# Mutating a minibinder against ThiS

The starting design is an 89-residue minibinder that lays its strands across a strand-and-loop face of ThiS, a thiamine biosynthesis protein from Desulfosarcina alkanivorans. All structures and binding outcomes here are computational predictions, not assay results.

Target: MPGGVRGGGREAPLYSIGQLPLGAKIQGNGSVEETMDIQLNGRRTSVATGTTIGDLIRAKDLDPTTVVVERNLAIVASADWDRITLQGNDTLEILRFVGGG

Starting design: EIVLFDLPGGTKGRATVLSPDLLLIRLTFPEKADEEDPAGNYLLFAMERKSDDRYVIYPNDEQRKKMKKNPDLAQAAFDRGKEIFAALQ

Co-folded model of the target and the binder:
């Protein structure tokens, strides 16, 4: 997870050990941080408790200027992504749009 | 900010105005599409006005499949988006 030297969003988010949930950590004794389920783009997705919208955007390596985020049917501006911690059963839609405006 | 509209077959439409040139359009279908794929019960895409006569949508692969399965509804949603843009001028 983020144990890297600089903001750890560059690590591959997928891992092969038991298909741990996105954002989960493996501690030295084998425990996993608490996780919760959200609906991400219509699919149930496990994320670590405490995950922000900004954490997800960075983990997916998305350009903030080309992304629209809707949480629970309300648009979330990019300036607010790091301030919003996801809650269990949140419905989150992350859409890309790329075009000259 | 939000424009609600109805489409044929009981489909509900919702357009969120993100800017004068950008909408987020959600269509909610009245029947469950697939119990194994909850994403199948709605279609969500962005729509952009490039100029007075030019509009572009940005579907991902799953959204394109849904549009192909529901071409008349996709066209109706697109037409409604154009009307919404016209009203914002």
């Amino acid at each position: 997870m983020p144990g890297g030297v600089r903001g750890g969003g560059r690590e591959a988010p997928l891992y092969s050990i038991g298909q741990l949930p996105l954002g989960a950590k493996i501690q030295g004794n084998g425990s996993v941080e608490e996780t919760m389920d959200i609906q991400l783009n219509g699919r149930r997705t496990s994320v670590a408790t405490g995950t922000t919208i900004g954490d997800l955007i960075r983990a997916k390596d998305l350009d903030p200027t080309t992304v629209v985020v809707e949480r629970n049917l309300a648009i979330v501006a990019s300036a607010d992504w790091d301030r919003i911690t996801l809650q269990g059963n949140d419905t989150l839609e992350i859409l890309r749009f790329v075009g000259g405006g | 900010e939000i424009v609600l509209f109805d489409l044929p077959g009981g489909t509900k439409g919702r357009a969120t105005v993100l800017s004068p040139d950008l909408l987020l359009i959600r269509l909610t279908f009245p029947e469950k599409a697939d119990e194994e794929d909850p994403a199948g019960n709605y279609l969500l895409f962005a729509m952009e006005r490039k100029s007075d006569d030019r509009y572009v949508i940005y579907p991902n692969d799953e959204q394109r499949k849904k549009m192909k399965k529901n071409p008349d509804l996709a066209q109706a949603a697109f037409d409604r988006g154009k009307e919404i843009f016209a009203a914002l001028q």

Binder residues L18, L22, L24, L44 and Y58 cover a hydrophobic surface that includes target V68, I75, L95, F97 and V98. Binder R26 and E62 form salt bridges with target E70 and R43, respectively, and binder Y42 hydrogen-bonds to target E93.

Each variant is compared with the template, the best design so far. Residues belong to the binder unless marked as the target's.

## Q63->K

Q63, in the first helix, grazes target L95. What does a positively charged lysine do here?

Prediction: The variant ranks about the same, and the template stays. K63 only brushes target E93, apparently too lightly for the opposite charges to matter.

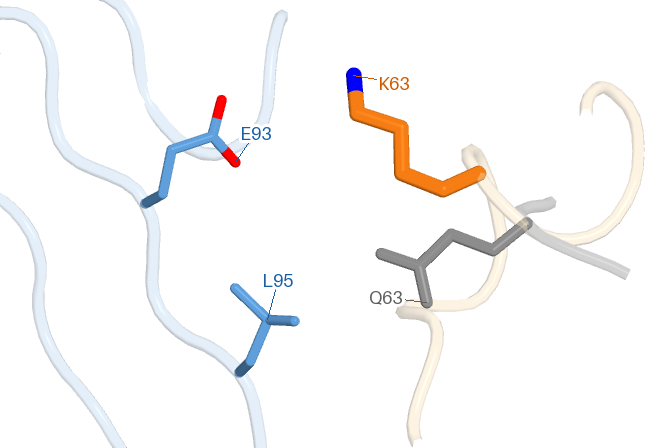
Q63->K near target E93 and L95, with the old side chain gray, the new one orange and target residues blue. Each close-up shows one of several predicted models, with close polar atoms joined by dashes; the description keeps to bonds found in a majority of the models.

## Y58->F

Y58, on strand 5, lies against target F97, V98 and G99 and hydrogen-bonds to that glycine's backbone. What happens without its hydroxyl?

Prediction: The modelled interaction is essentially unchanged, and tyrosine stays. F58 still covers target F97 and V98, suggesting that the ring is enough in this template.

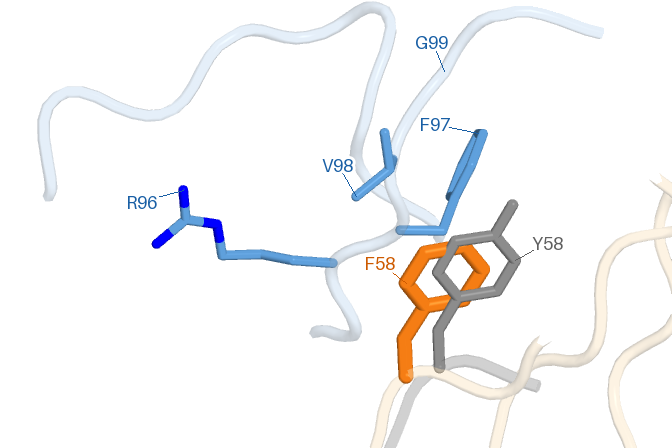
Y58->F beside target R96, F97, V98 and G99.

## R26->W

R26, on strand 3, pairs with target E70 and rests against target L73. How does tryptophan compare?

Prediction: It ranks worse. The binder has no reliable placement, plausibly because a bulky neutral ring cannot replace arginine's bonds to the carboxylate.

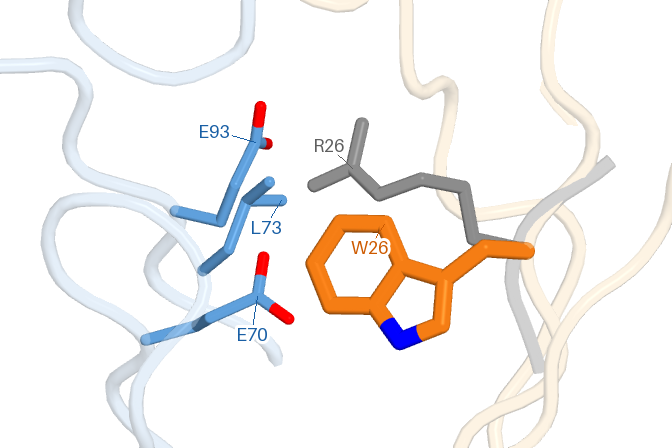
R26->W overlaid on the template's pose, with target E70, L73 and E93.

## E48->Q

E48, on strand 4, just reaches target G99. Does removing its charge matter?

Prediction: The ranking holds level, and the mutation is not kept. The pose shifts and Q48 skims target F97, G99 and G100, so the charge seems to contribute little.

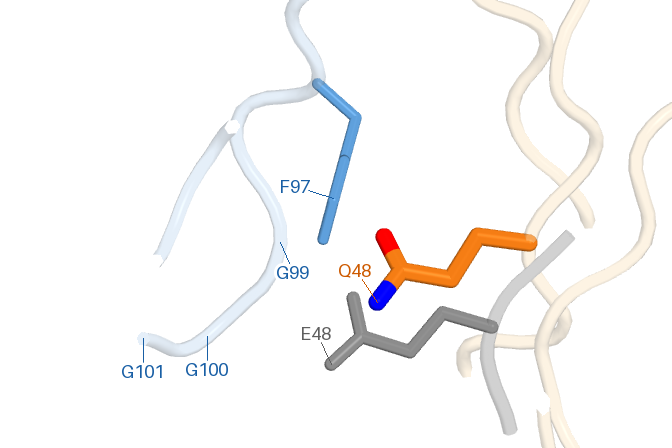
E48->Q near target F97, G99, G100 and G101.

## L24->H

L24, on strand 3, sits against target L95. What follows from a histidine here?

Prediction: The modelled interaction gets weaker, and no dependable pose emerges. A polar ring probably suits this hydrophobic contact less well than leucine does.

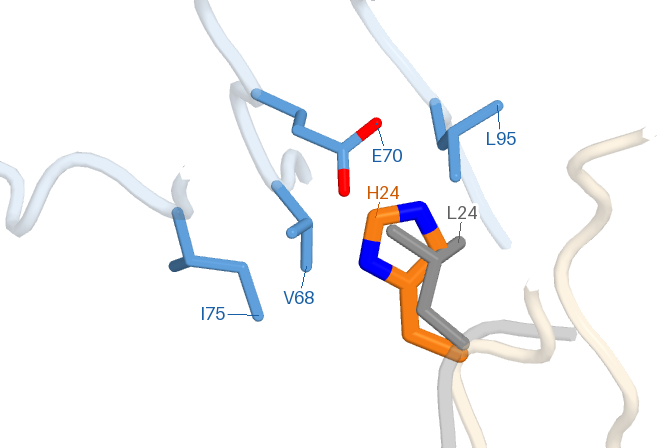
L24->H among target V68, E70, I75 and L95.

## E48->Y

E48 has only its glancing contact with target G99. What if it becomes tyrosine?

Prediction: This mutation is predicted to impair binding, and the pose becomes uncertain. Since glutamine is tolerated, the ring's bulk is a likelier cause than the lost charge.

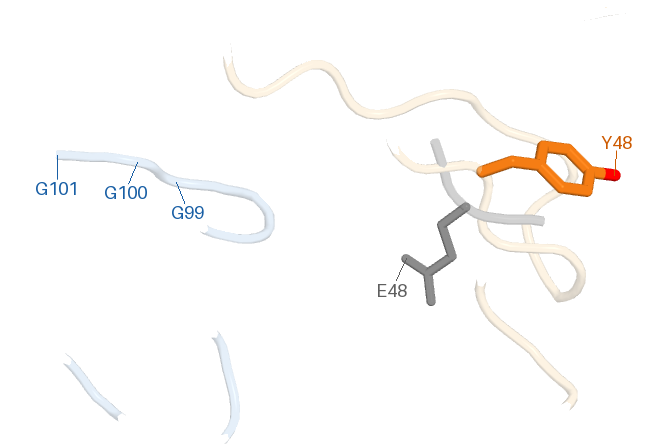
E48->Y beside target G99, G100 and G101.

## E62->D

E62, in the first helix, forms a salt bridge with target R43. How does a shorter acid fare?

Prediction: It ranks much the same, so glutamate remains. The pose shifts, the bridge disappears and D62 grazes target N41, suggesting that this bridge is dispensable.

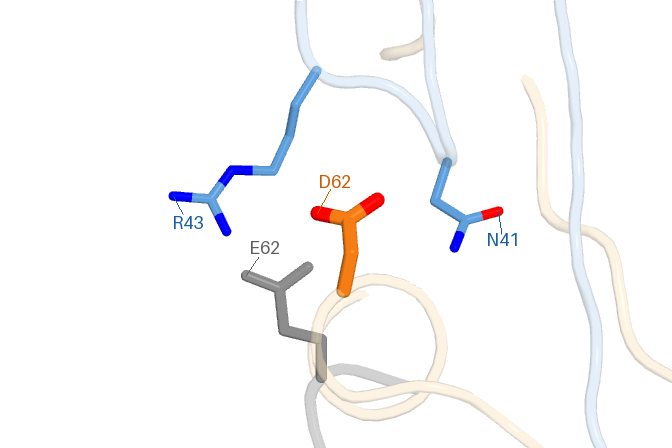
E62->D with target N41 and R43.

## R26->K

Lysine keeps the positive charge that R26 presents to target E70, beside target L73. Are the two interchangeable?

Prediction: The variant ranks worse and lacks a convincing pose. Charge alone appears insufficient: arginine's flat guanidinium group can hydrogen-bond across a wider span than lysine's amine.

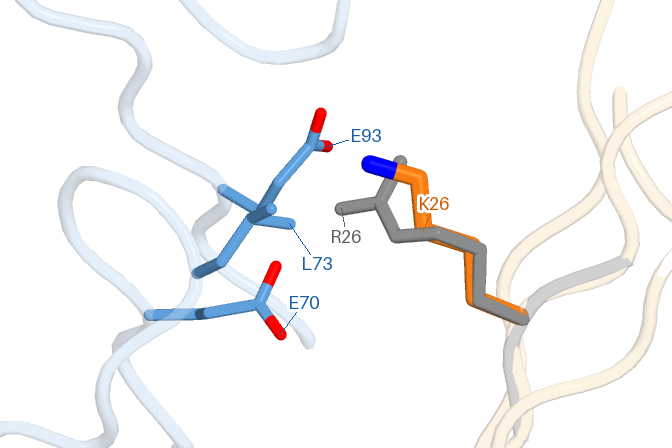
R26->K overlaid on the template's pose, with target E70, L73 and E93.

## L44->K

L44, on strand 4, presses against target E93 and L95. What does lysine do between an acid and a leucine?

Prediction: Modelled binding weakens, leaving the placement unresolved. Any attraction to target E93 probably fails to repay the cost of burying a charge beside target L95.

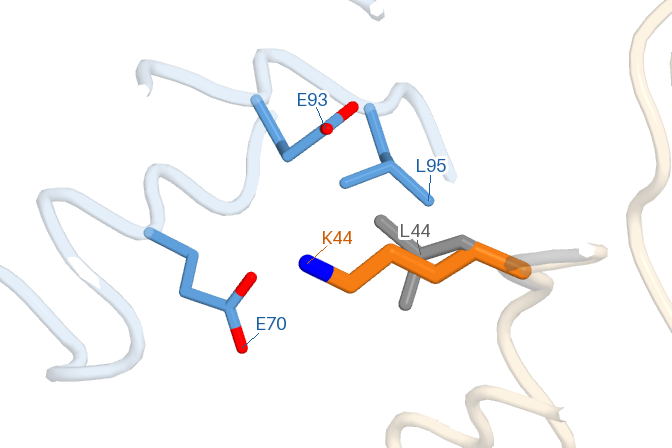
L44->K overlaid on the template's pose, with target E70, E93 and L95.

## R26->Y

Tyrosine offers a hydroxyl and a ring where R26 meets target E70 and L73. How does that combination rank?

Prediction: Worse than the template, with no trustworthy pose. All three replacements suggest that the site favors arginine's particular mix of charge, reach and hydrogen bonding.

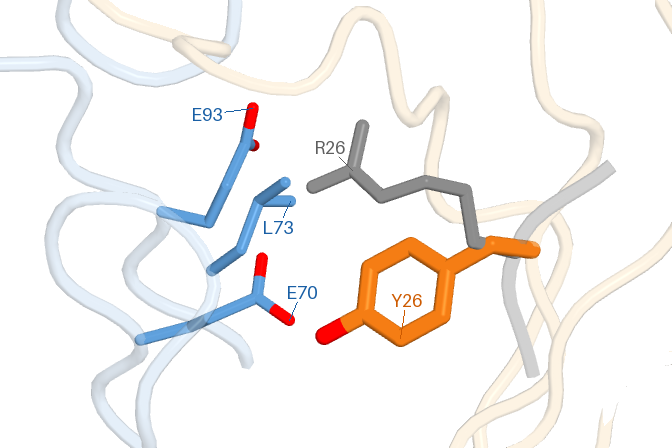
R26->Y overlaid on the template's pose, with target E70, L73 and E93.

## Y42->K

Y42, on strand 4, leans on target E93 and hydrogen-bonds to it. What if lysine faces that acid instead?

Prediction: The swap is expected to impair binding, and the binder cannot be placed with confidence. Lysine likely misses the packing and positioning that a rigid ring provides.

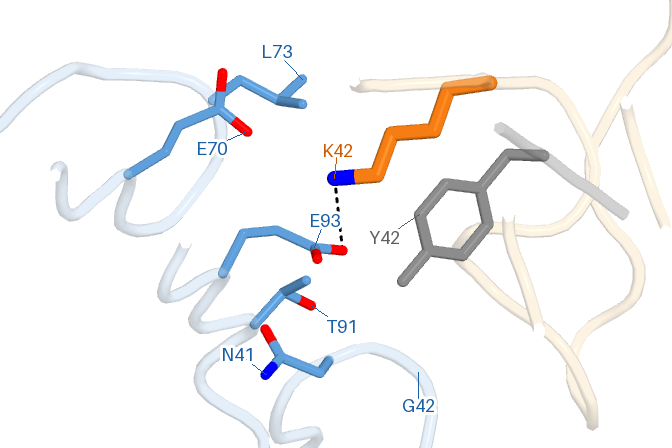
Y42->K with target N41, G42, E70, L73, T91 and E93.

## N60->Q

N60 sits in a loop with no consistent target contact. What difference does one extra methylene make?

Prediction: The modelled interaction gets much stronger, and this variant becomes the template. Q60 hydrogen-bonds to target N41 and E93 and packs against the former, while L24 loses its contact with target L95. The added length probably brings the amide within reach of both polar partners.

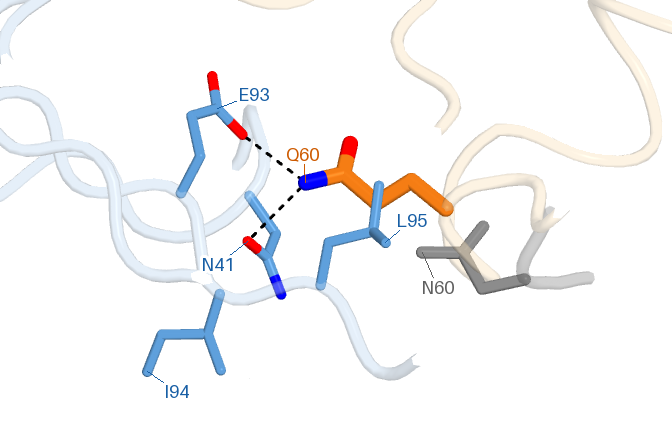
N60->Q with target N41, E93, I94 and L95, the old binder overlaid on the new pose.

## Q63->K alongside Q60

In the new template, Q63 has no lasting contact with the target. What does lysine do in this setting?

Prediction: It ranks better and is carried forward. K63 lightly touches target N41 and G42, and Q60 gains packing against target L95. Since the same mutation was neutral earlier, its benefit appears to depend on Q60.

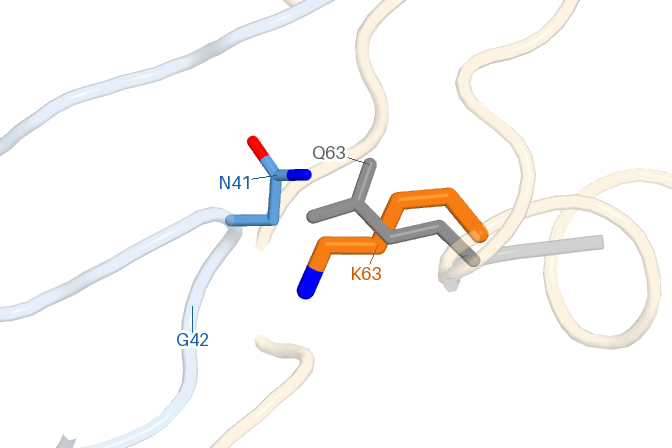
Q63->K near target N41 and G42.

## G40->L

G40 is a loop glycine without a regular partner on the target. What comes of giving it a leucine side chain?

Prediction: The mutation is predicted to improve binding and joins the template. L40 makes no steady contact itself, but D37 gains a salt bridge with target R43. A39 packs against that arginine and forms a backbone-to-backbone hydrogen bond with target G42, while R26 leaves target L73. Replacing flexible glycine may favor a loop shape that fits the target.

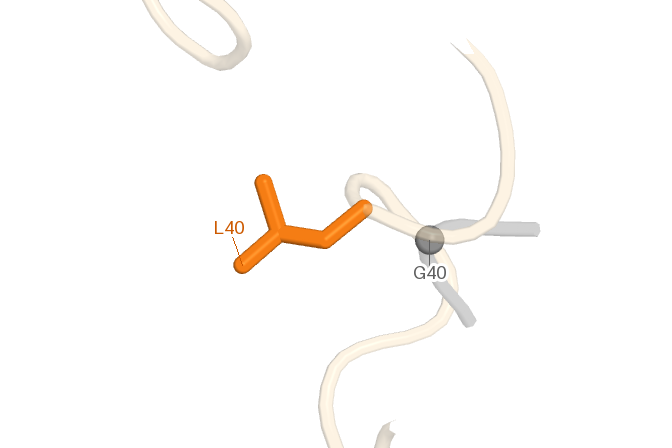
G40->L, with no target residue close enough to draw.

## P71->A

P71, in the second helix, has no persistent target contact. Does alanine change anything?

Prediction: The variant ranks far worse. A71 also stays off the target, yet D37 and A39 lose their new contacts and R26 returns to target L73. Proline may help hold the binder's shape, though no direct contact explains the effect.

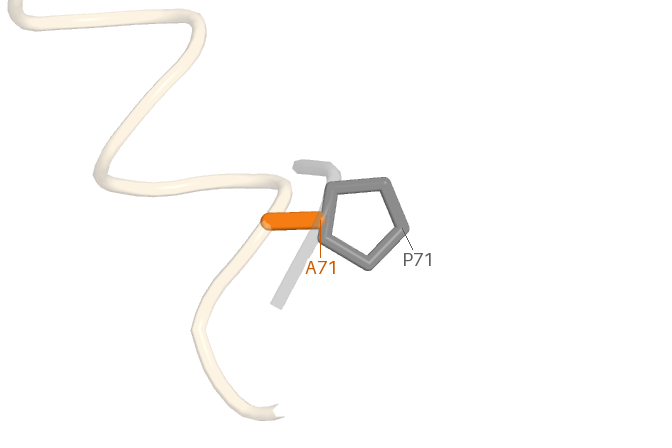
P71->A, with no target residue close enough to draw.

## G9->D

G9, another loop glycine, does not engage the target. How does aspartate fare here?

Prediction: The modelled interaction gets much weaker. The pose shifts, although D9 finds no steady partner. Its contacts offer no explanation; the loop may need a backbone conformation that glycine adopts more easily.

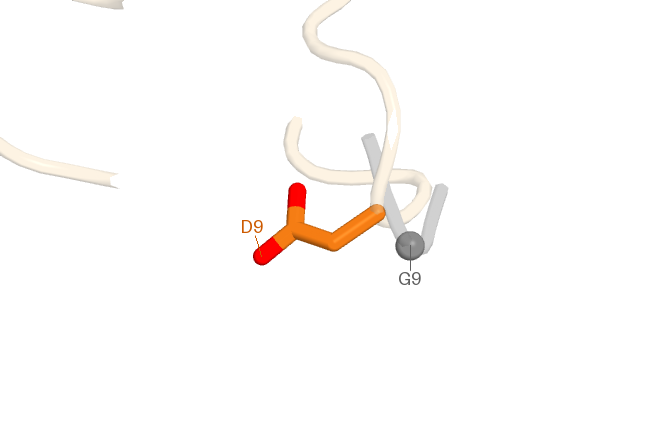
G9->D, with the old binder overlaid on the new pose.

## P38->R

P38 brushes target G42 from the loop carrying D37 and A39. What happens with arginine in its place?

Prediction: Predicted binding is sharply impaired. R38 makes no stable contact, R14 loses its packing on target L73, and T16 loses target I75. R26 regains target L73 but gives up a salt bridge with target E93. Proline's rigidity may help align the wider interface.

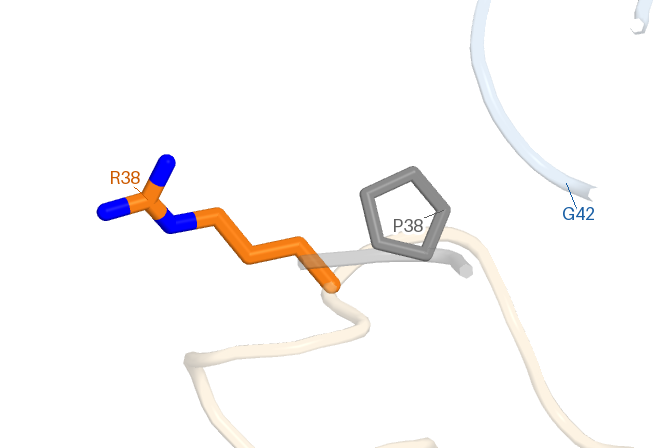
P38->R beside target G42.

## Y58->F alongside L40, Q60 and K63

Y58 now hydrogen-bonds to the backbone of target F97 while covering target F97 and V98. What does removing the hydroxyl do in this template?

Prediction: It ranks far worse. F58 keeps the packing but not the hydrogen bond, D37 and A39 lose the contacts gained with L40, and R26 returns to target L73. The hydroxyl, dispensable at first, seems to anchor the present arrangement.

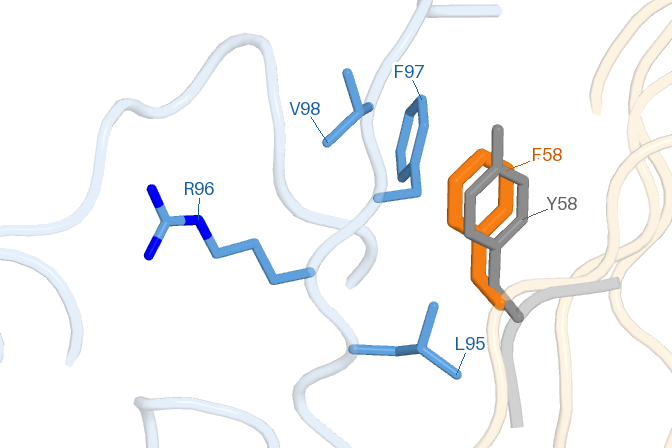
Y58->F with target L95, R96, F97 and V98, the old binder overlaid on the new pose.

## L24->A

L24 now rests against target E70. What follows from trimming it to alanine?

Prediction: The modelled interaction becomes far weaker. A24 scarcely reaches target L95, the same D37 and A39 contacts disappear, and R26 again meets target L73. Together with the histidine variant, this suggests a need for nonpolar bulk.

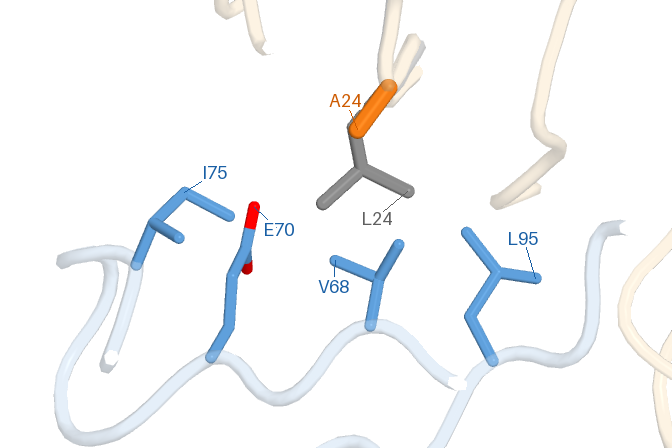
L24->A among target V68, E70, I75 and L95.

## What ThiS wants from a binder

The best design carries N60->Q, Q63->K and G40->L. It ranks far better than the start, and its interface is predicted with confidence.

Final design: EIVLFDLPGGTKGRATVLSPDLLLIRLTFPEKADEEDPALNYLLFAMERKSDDRYVIYPQDEKRKKMKKNPDLAQAAFDRGKEIFAALQ

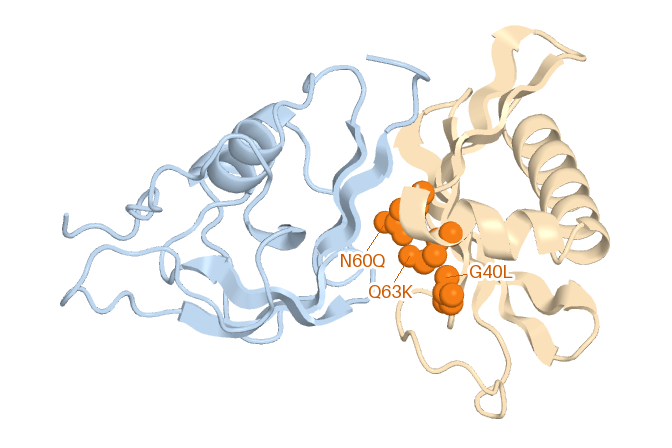
The final complex, with the target pale blue, the binder pale orange and the mutated side chains as orange spheres.

The predictions favor a hydrophobic strand face: L18 on target V68 and I75, L22 on target F97, L44 on target E93 and L95, and leucine's bulk at position 24. They also favor specific polar partners: arginine at 26 for target E70 and E93, tyrosine at 42 for target E93 and G42, and tyrosine at 58 for the backbone of target F97.

Around target N41, glutamine at 60 supplies the reach, supported by lysine at 63, which bonds to that asparagine's backbone in the final model. Leucine at 40 appears to help indirectly, positioning D37 and A39 against target G42 and R43.

The predictions disfavor lysine at 26, 42 or 44 despite the nearby acids, aromatic rings at 26 or 48, and small or polar residues at 24. They also favor keeping G9, P38 and P71, which make little or no contact but may shape the surface that does.